The site to be covered on the STAS domain of Arabidopsis thaliana probable sulfate transporter 3.5 is chemically mixed. Phenylalanine, leucine and methionine side chains lie among charged residues, across both helices and loops. A binder has to bury the greasy groups without stripping water from polar ones that get no partner in return.

Target sequence: QYPASEEMLGYIILQLGSPVFFANSTYVRERILRWIRDEPEAIEFLLLDLSGVSTIDMTGMETLLEIQRILGSKNIKMVIINPRFEVLEKMMLSHFVEKIGKEYMFLSIDDAVQAC

Starting nanobody (VHH): QVQLQESGGGLVQAGGSLRLSCTTSGFPFSLAIMSWFRQAPGEEREFVGAINPDGDSTDYADSVKGRFTISRDNAKNTFYLQMNSLKTEDTAVYYCAALFLATSGLDRPENYHYWGQGTQVTVSS

A model of the two together, with the target as the first chain:
């Protein structure tokens, strides 16, 4: 029985498997937005799993903020999970954490699900 | 540039009190779990206590509960350790450390992302 997982039916998890750089940020944005558009059920949360992301640059972070803004206009909250420390450090020092909101960042999916 | 600077260490007699400060810059202090660790010569770093980013939850090692109090002032980017009823076994170098986004493992030094240089506390009998 998964009563907690049924309570989270309004979310999807998308794992990113490569660095988010200037060269691929448009692809990352378009893939995420297309997946959300094509989702047949209403969702409240997108859990973006960064465990496969070894590095990120300023363009990559700005792309994530743009995606958050677009999803916010659709009442979808973007949640970051599993950032590696090198990525998290860049996010902290560039003030990305403040811009996206620390309440939407977690080290594990369990912590994110518990908070949502 | 990330900086964590401890101050307030010194020599004190057993039964006395001492207040340590950790002044920080170069990172978002209000996002950090802040912790004190200590290390006596020849020993591993030992967890003393931690305080969450908002300052409303603290955790302490059993050896210091009731004697030590941790607090923080996010407006000043400063983190404190009030040590009362000091014992000779409290003699150590005290380090402040910062950890982000964690919900467990606060007592493990290897989990901490930034460290200060330490301040010596010596408790004489």

Every structure and every effect on binding described here is computed, not measured. Residues are numbered sequentially along each chain rather than by an antibody scheme. Each step makes a mutation in the incumbent, the best design so far, beginning with a nanobody that cannot be placed reliably on the target.

## Step 1: Leu101

The first mutation puts methionine in place of Leu101, in the binder's CDR3. Without a dependable pose, the leucine has no assignable contacts. Predicted affinity stays just as poor, and leucine is kept. The methionine variant also lacks a settled pose, so there are no contacts to interpret.

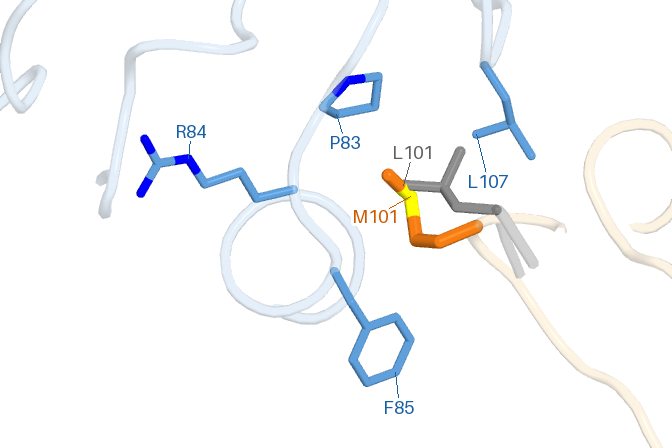
Methionine (orange) in place of Leu101 (gray), with the old binder laid onto the new pose and target Pro83, Arg84, Phe85 and Leu107 in blue. Each close-up shows one of several predicted models, with close polar atoms joined by dashes; the discussion ignores those that don't recur across predictions.

## Step 2: Leu31

In CDR1, asparagine goes in place of Leu31, whose contacts are likewise undefined. Predicted affinity rises sharply, and this design becomes the incumbent. The nanobody now has a defined pose, with Asn31 against target Lys102. A polar amide probably suits this charged neighbor better than a purely hydrocarbon side chain does.

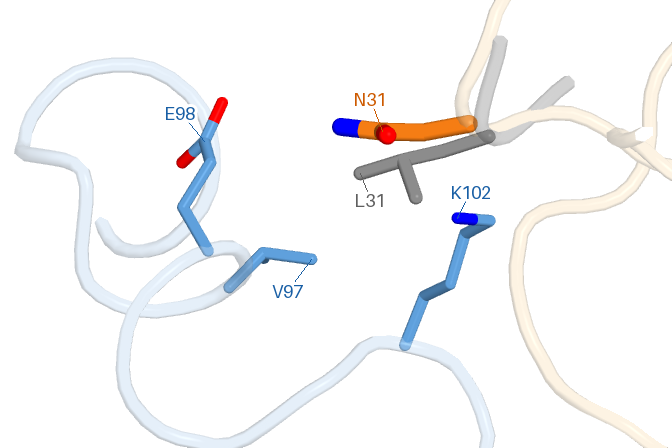
Asparagine in place of Leu31, with target Val97, Glu98 and Lys102.

## Step 3: Asn31

Next comes phenylalanine in place of Asn31, which rests against target Lys102. Predicted affinity falls, so asparagine stays. The ring reaches target Met92 and Val97 as well as Lys102, and other contacts form elsewhere, but binder Leu101 loses target Pro83 and Phe106. The added hydrophobic contact may come at the expense of CDR3's fit.

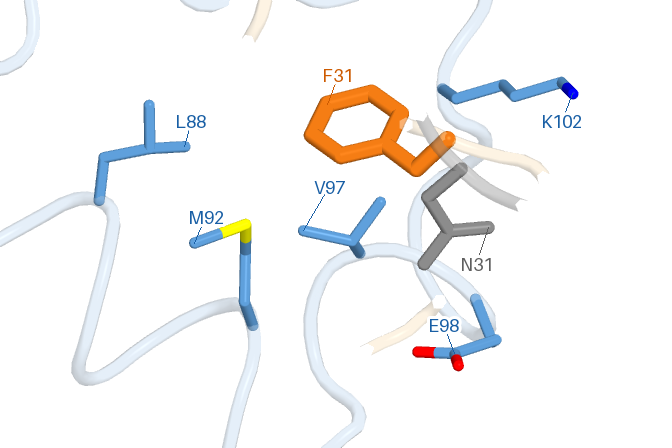
Phenylalanine in place of Asn31, with target Met92, Val97, Glu98 and Lys102.

## Step 4: Ala102

Glutamine is tried in place of Ala102 in CDR3. The alanine touches target Phe106, and its backbone hydrogen-bonds to the backbones of target Met105 and Leu107. Predicted affinity rises slightly, and glutamine is carried forward alongside Asn31. It preserves these interactions and adds packing against target Glu103 and Met105, a plausible source of the small gain.

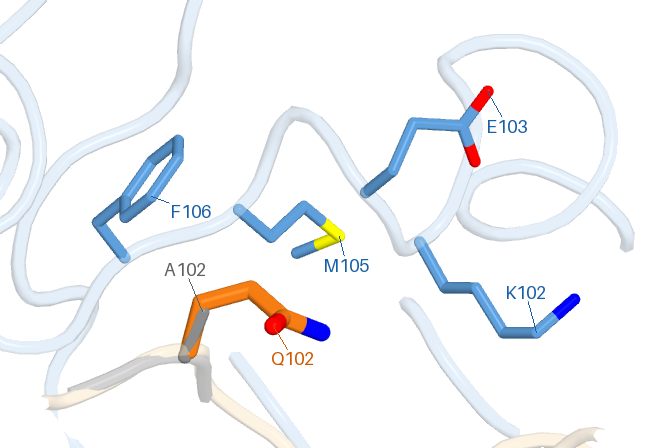
Glutamine in place of Ala102, with target Lys102, Glu103, Met105 and Phe106.

## Step 5: Glu110

This step puts serine in place of Glu110, a CDR3 residue with no lasting target contact. Predicted affinity hardly moves, and the incumbent stands. Serine does not engage the target either. Elsewhere, binder Asp54 loses its salt bridge to target Lys102 and binder Gln102 loses some packing, apparently at little cost.

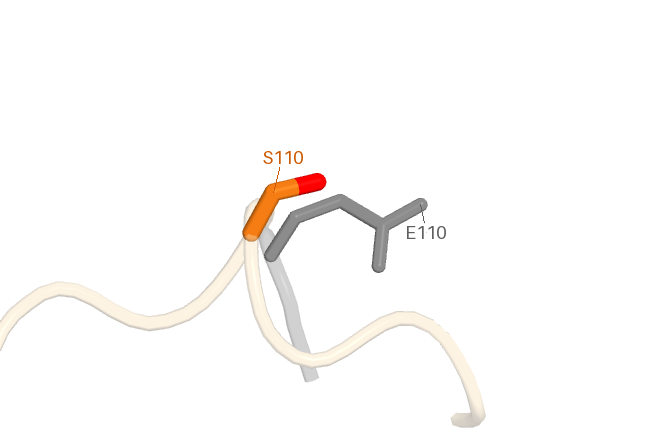
Serine in place of Glu110, with no target residue near enough to draw.

## Step 6: Gln102

Proline goes in place of Gln102, which lies against target Glu103, Met105 and Phe106 and pairs with the backbone of Met105 and Leu107. Predicted affinity falls steeply, and glutamine remains. Proline keeps only the Phe106 contact, while binder Pro53 and Asp54 let go of target Lys102. Proline has no amide hydrogen to donate and restricts the chain's shape, which likely explains why the backbone pairing disappears.

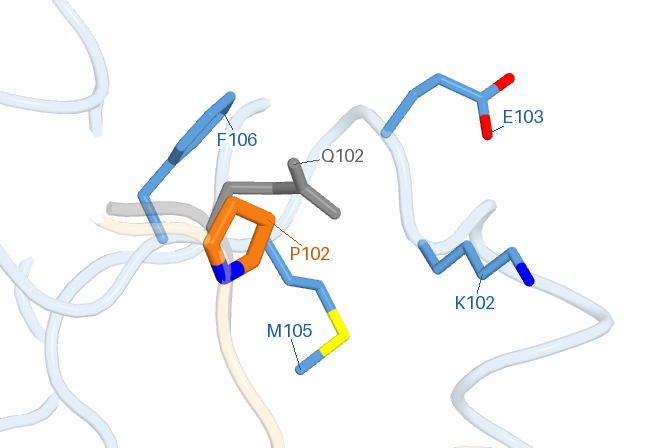
Proline in place of Gln102, with target Lys102, Glu103, Met105 and Phe106.

## Step 7: Gln102

With valine in place of Gln102, the same packing and backbone bonds to the target loop are at stake. Predicted affinity holds about level, leaving the incumbent unchanged. Valine reproduces glutamine's contacts, although the binder's Asp54 salt bridge is lost. The glutamine side-chain amide therefore seems dispensable.

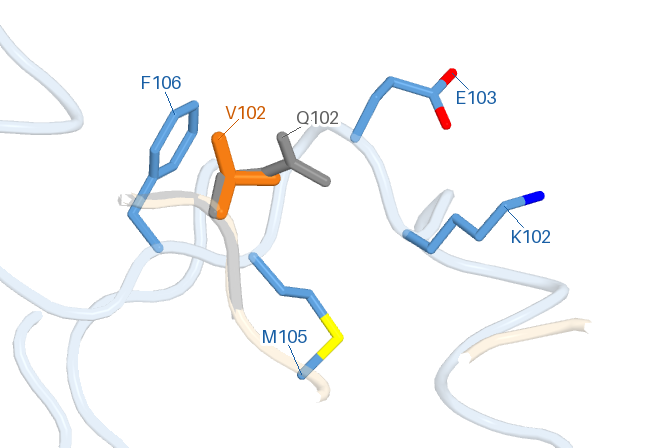
Valine in place of Gln102, with target Lys102, Glu103, Met105 and Phe106.

## Step 8: Asn31

Back in CDR1, tyrosine goes in place of Asn31, the neighbor of target Lys102. Predicted affinity rises, giving a new incumbent with Tyr31 and Gln102. The tyrosine lies against Val97 on a target helix. Since phenylalanine lowers predicted affinity here, the hydroxyl probably matters, perhaps by making the ring's tip compatible with water and nearby charges. No specific hydrogen bond accounts for the gain.

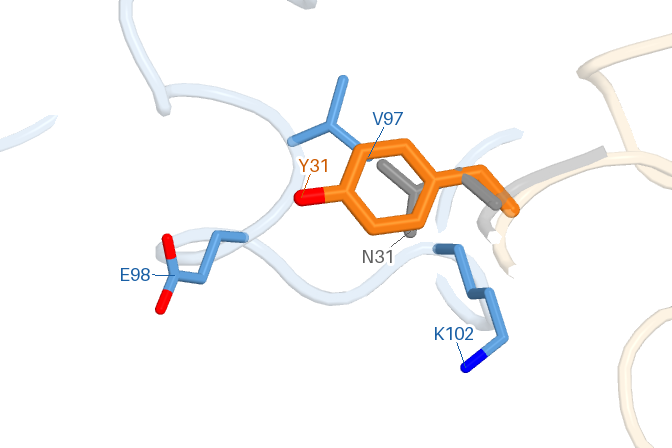
Tyrosine in place of Asn31, with target Val97, Glu98 and Lys102.

## Step 9: Asp54

In CDR2, threonine is tried in place of Asp54, which in this incumbent only grazes target Lys102. Predicted affinity falls, and aspartate is retained. Threonine makes no stable target contact, though binder Tyr31 gains a hydrogen bond to target Glu98. Aspartate's negative charge may attract the lysine even without close contact.

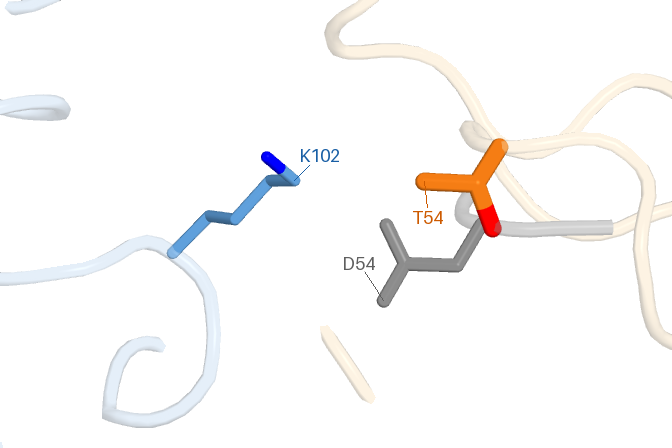
Threonine in place of Asp54, with target Lys102.

## Step 10: Tyr31

Alanine in place of Tyr31 removes the ring that covers target Val97. The result is a large fall in predicted affinity, so tyrosine stays. Alanine merely brushes target Lys102. New hydrogen bonds from binder Gln102 to the backbone of target Lys102 and Glu103 do not compensate, suggesting that a methyl group offers too little at position 31.

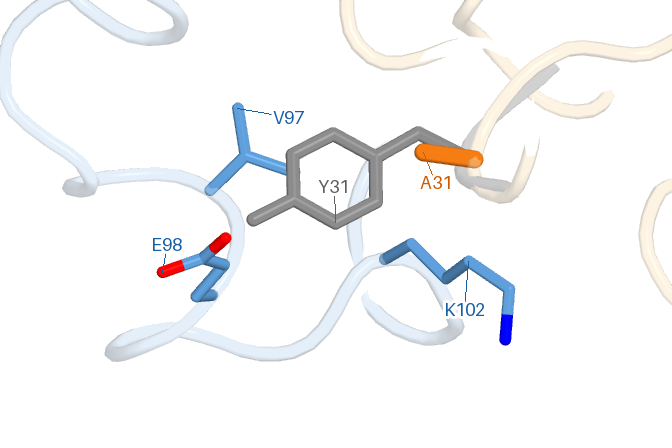
Alanine in place of Tyr31, with target Val97, Glu98 and Lys102.

## Step 11: Gln102

Proline in place of Gln102 is now tested with Tyr31 present. The glutamine still touches target Glu103, Met105 and Phe106 and makes its backbone bonds. Predicted affinity falls sharply, and the mutation is dropped. This time no reliable pose emerges, which suggests that Tyr31 cannot make up for disrupted backbone pairing.

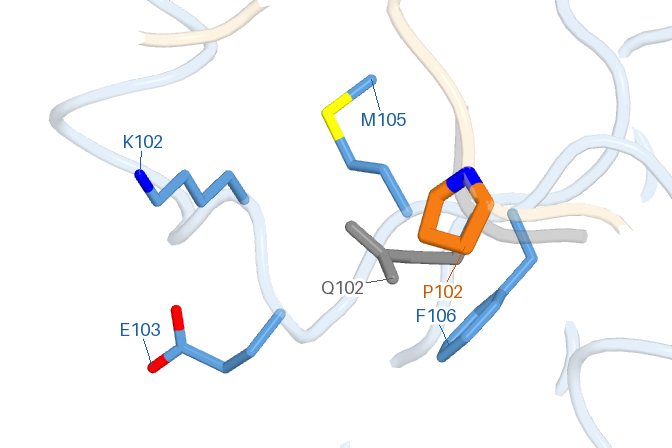
Proline in place of Gln102, with target Lys102, Glu103, Met105 and Phe106.

## Step 12: His113

Further along CDR3, tryptophan goes in place of His113, which leans on target Phe85. Predicted affinity falls, and histidine is kept. Tryptophan touches both Phe85 and Leu88 on the target, while binder Gln102 trades packing on target Met105 for a hydrogen bond to the Glu103 backbone. The bulky ring may fit awkwardly, but the contacts alone do not explain the loss.

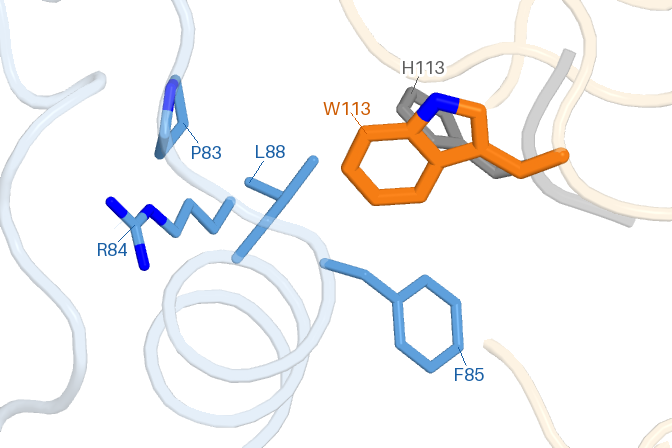
Tryptophan in place of His113, with target Pro83, Arg84, Phe85 and Leu88.

## Step 13: His113

Methionine in place of His113 offers target Phe85 a flexible chain instead of a ring. There is little change in predicted affinity, and the incumbent holds. Methionine spreads across target Phe85, Leu88, Glu89 and Met92, but binder Tyr114 loses Phe85, so gains and losses may cancel. Binder Gln102 shifts just as in step 12, making that shift an unlikely sole cause of the tryptophan result.

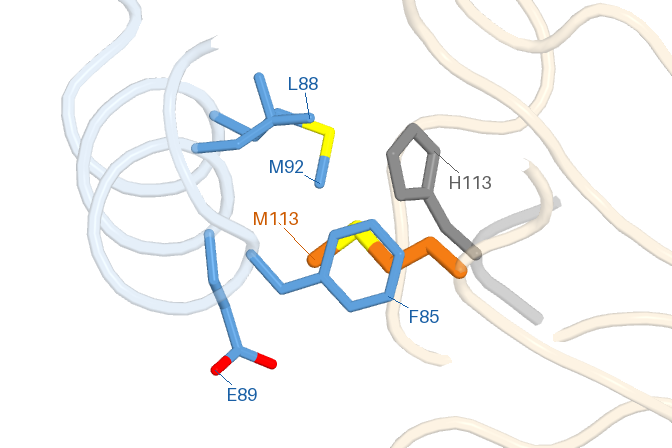
Methionine in place of His113, with target Phe85, Leu88, Glu89 and Met92.

## Step 14: Gln102

Here the mutation is tryptophan in place of Gln102, the residue paired with the target backbone and nestled against Glu103, Met105 and Phe106. Predicted affinity is essentially unchanged, so glutamine stays. Tryptophan keeps the pairing, touches target Glu103 and Phe106, and hydrogen-bonds to the backbone of target Lys102. Size appears to matter little while the main chain stays paired.

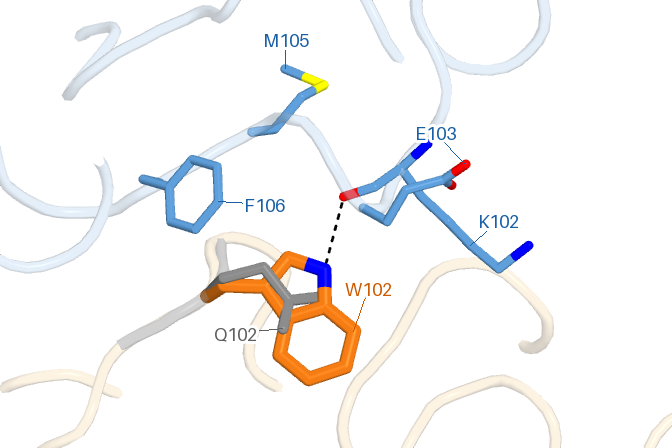
Tryptophan in place of Gln102, with target Lys102, Glu103, Met105 and Phe106.

## Step 15: Ser30

Valine goes in place of Ser30, a CDR1 residue in glancing contact with target Lys102. Predicted affinity stays about where it is, and serine is retained. Valine's contact is equally faint, as would be expected at the rim of an interface.

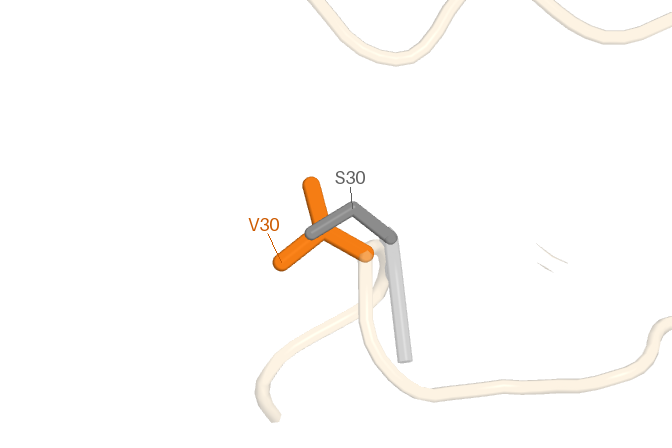
Valine in place of Ser30, with no target residue near enough to draw.

## Step 16: Thr103

In CDR3, tryptophan goes in place of Thr103, which touches target Leu107 and hydrogen-bonds to target Asp111. Predicted affinity falls a long way, and the incumbent stands. The variant can no longer be placed with confidence. Tryptophan lacks threonine's hydroxyl and probably crowds the adjacent backbone pairing.

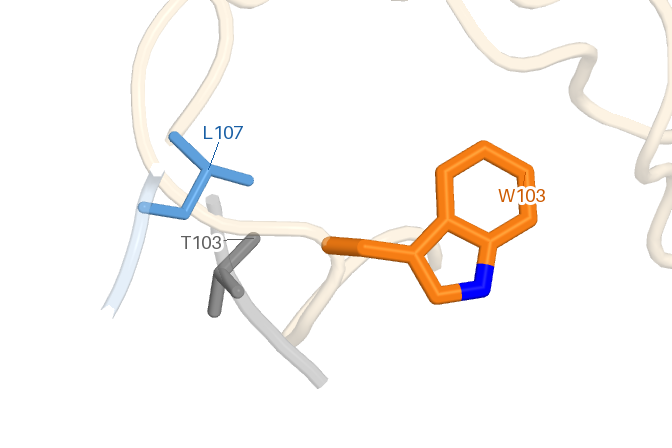
Tryptophan in place of Thr103, with the old binder laid onto the new pose and target Leu107 drawn.

## The resulting design

The best design carries tyrosine in place of Leu31 and glutamine in place of Ala102. Its predicted affinity is far above that of the starting nanobody, and its interface is modelled with confidence.

Final sequence: QVQLQESGGGLVQAGGSLRLSCTTSGFPFSYAIMSWFRQAPGEEREFVGAINPDGDSTDYADSVKGRFTISRDNAKNTFYLQMNSLKTEDTAVYYCAALFLQTSGLDRPENYHYWGQGTQVTVSS

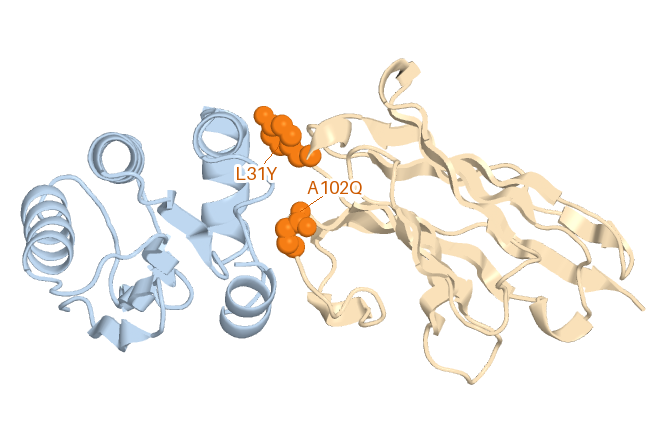
The whole final complex, with the target pale blue, the binder pale orange and the mutated side chains, Tyr31 and Gln102, as orange spheres.

## What this target wants

The predictions favor a CDR3 whose backbone at position 102 pairs with target Met105 and Leu107. Glutamine, valine and tryptophan serve about equally there, with alanine slightly behind. On one side, binder Leu101 fills a hydrophobic patch of target Pro83, Leu88, Met105, Phe106 and Leu107. On the other, the small, hydroxyl-bearing Thr103 and Ser104 hydrogen-bond to target Asp111.

At binder position 31, they favor a side chain with some reach and a polar end, best of all tyrosine against target Val97. Aspartate is preferred to threonine at position 54, near target Lys102, and histidine or methionine suits position 113 against target Phe85. Binder Pro28 and Phe100 cover target Met92, and Tyr114 meets target Phe85 and Glu89, though these positions are untested.

The choices to avoid are proline at binder position 102, tryptophan at 103 or 113, and leucine, phenylalanine or alanine at 31. Extra contacts alone do not reliably raise predicted affinity, so the predictions favor preserving the backbone pairing first and then matching each side chain's size and polarity to its surroundings.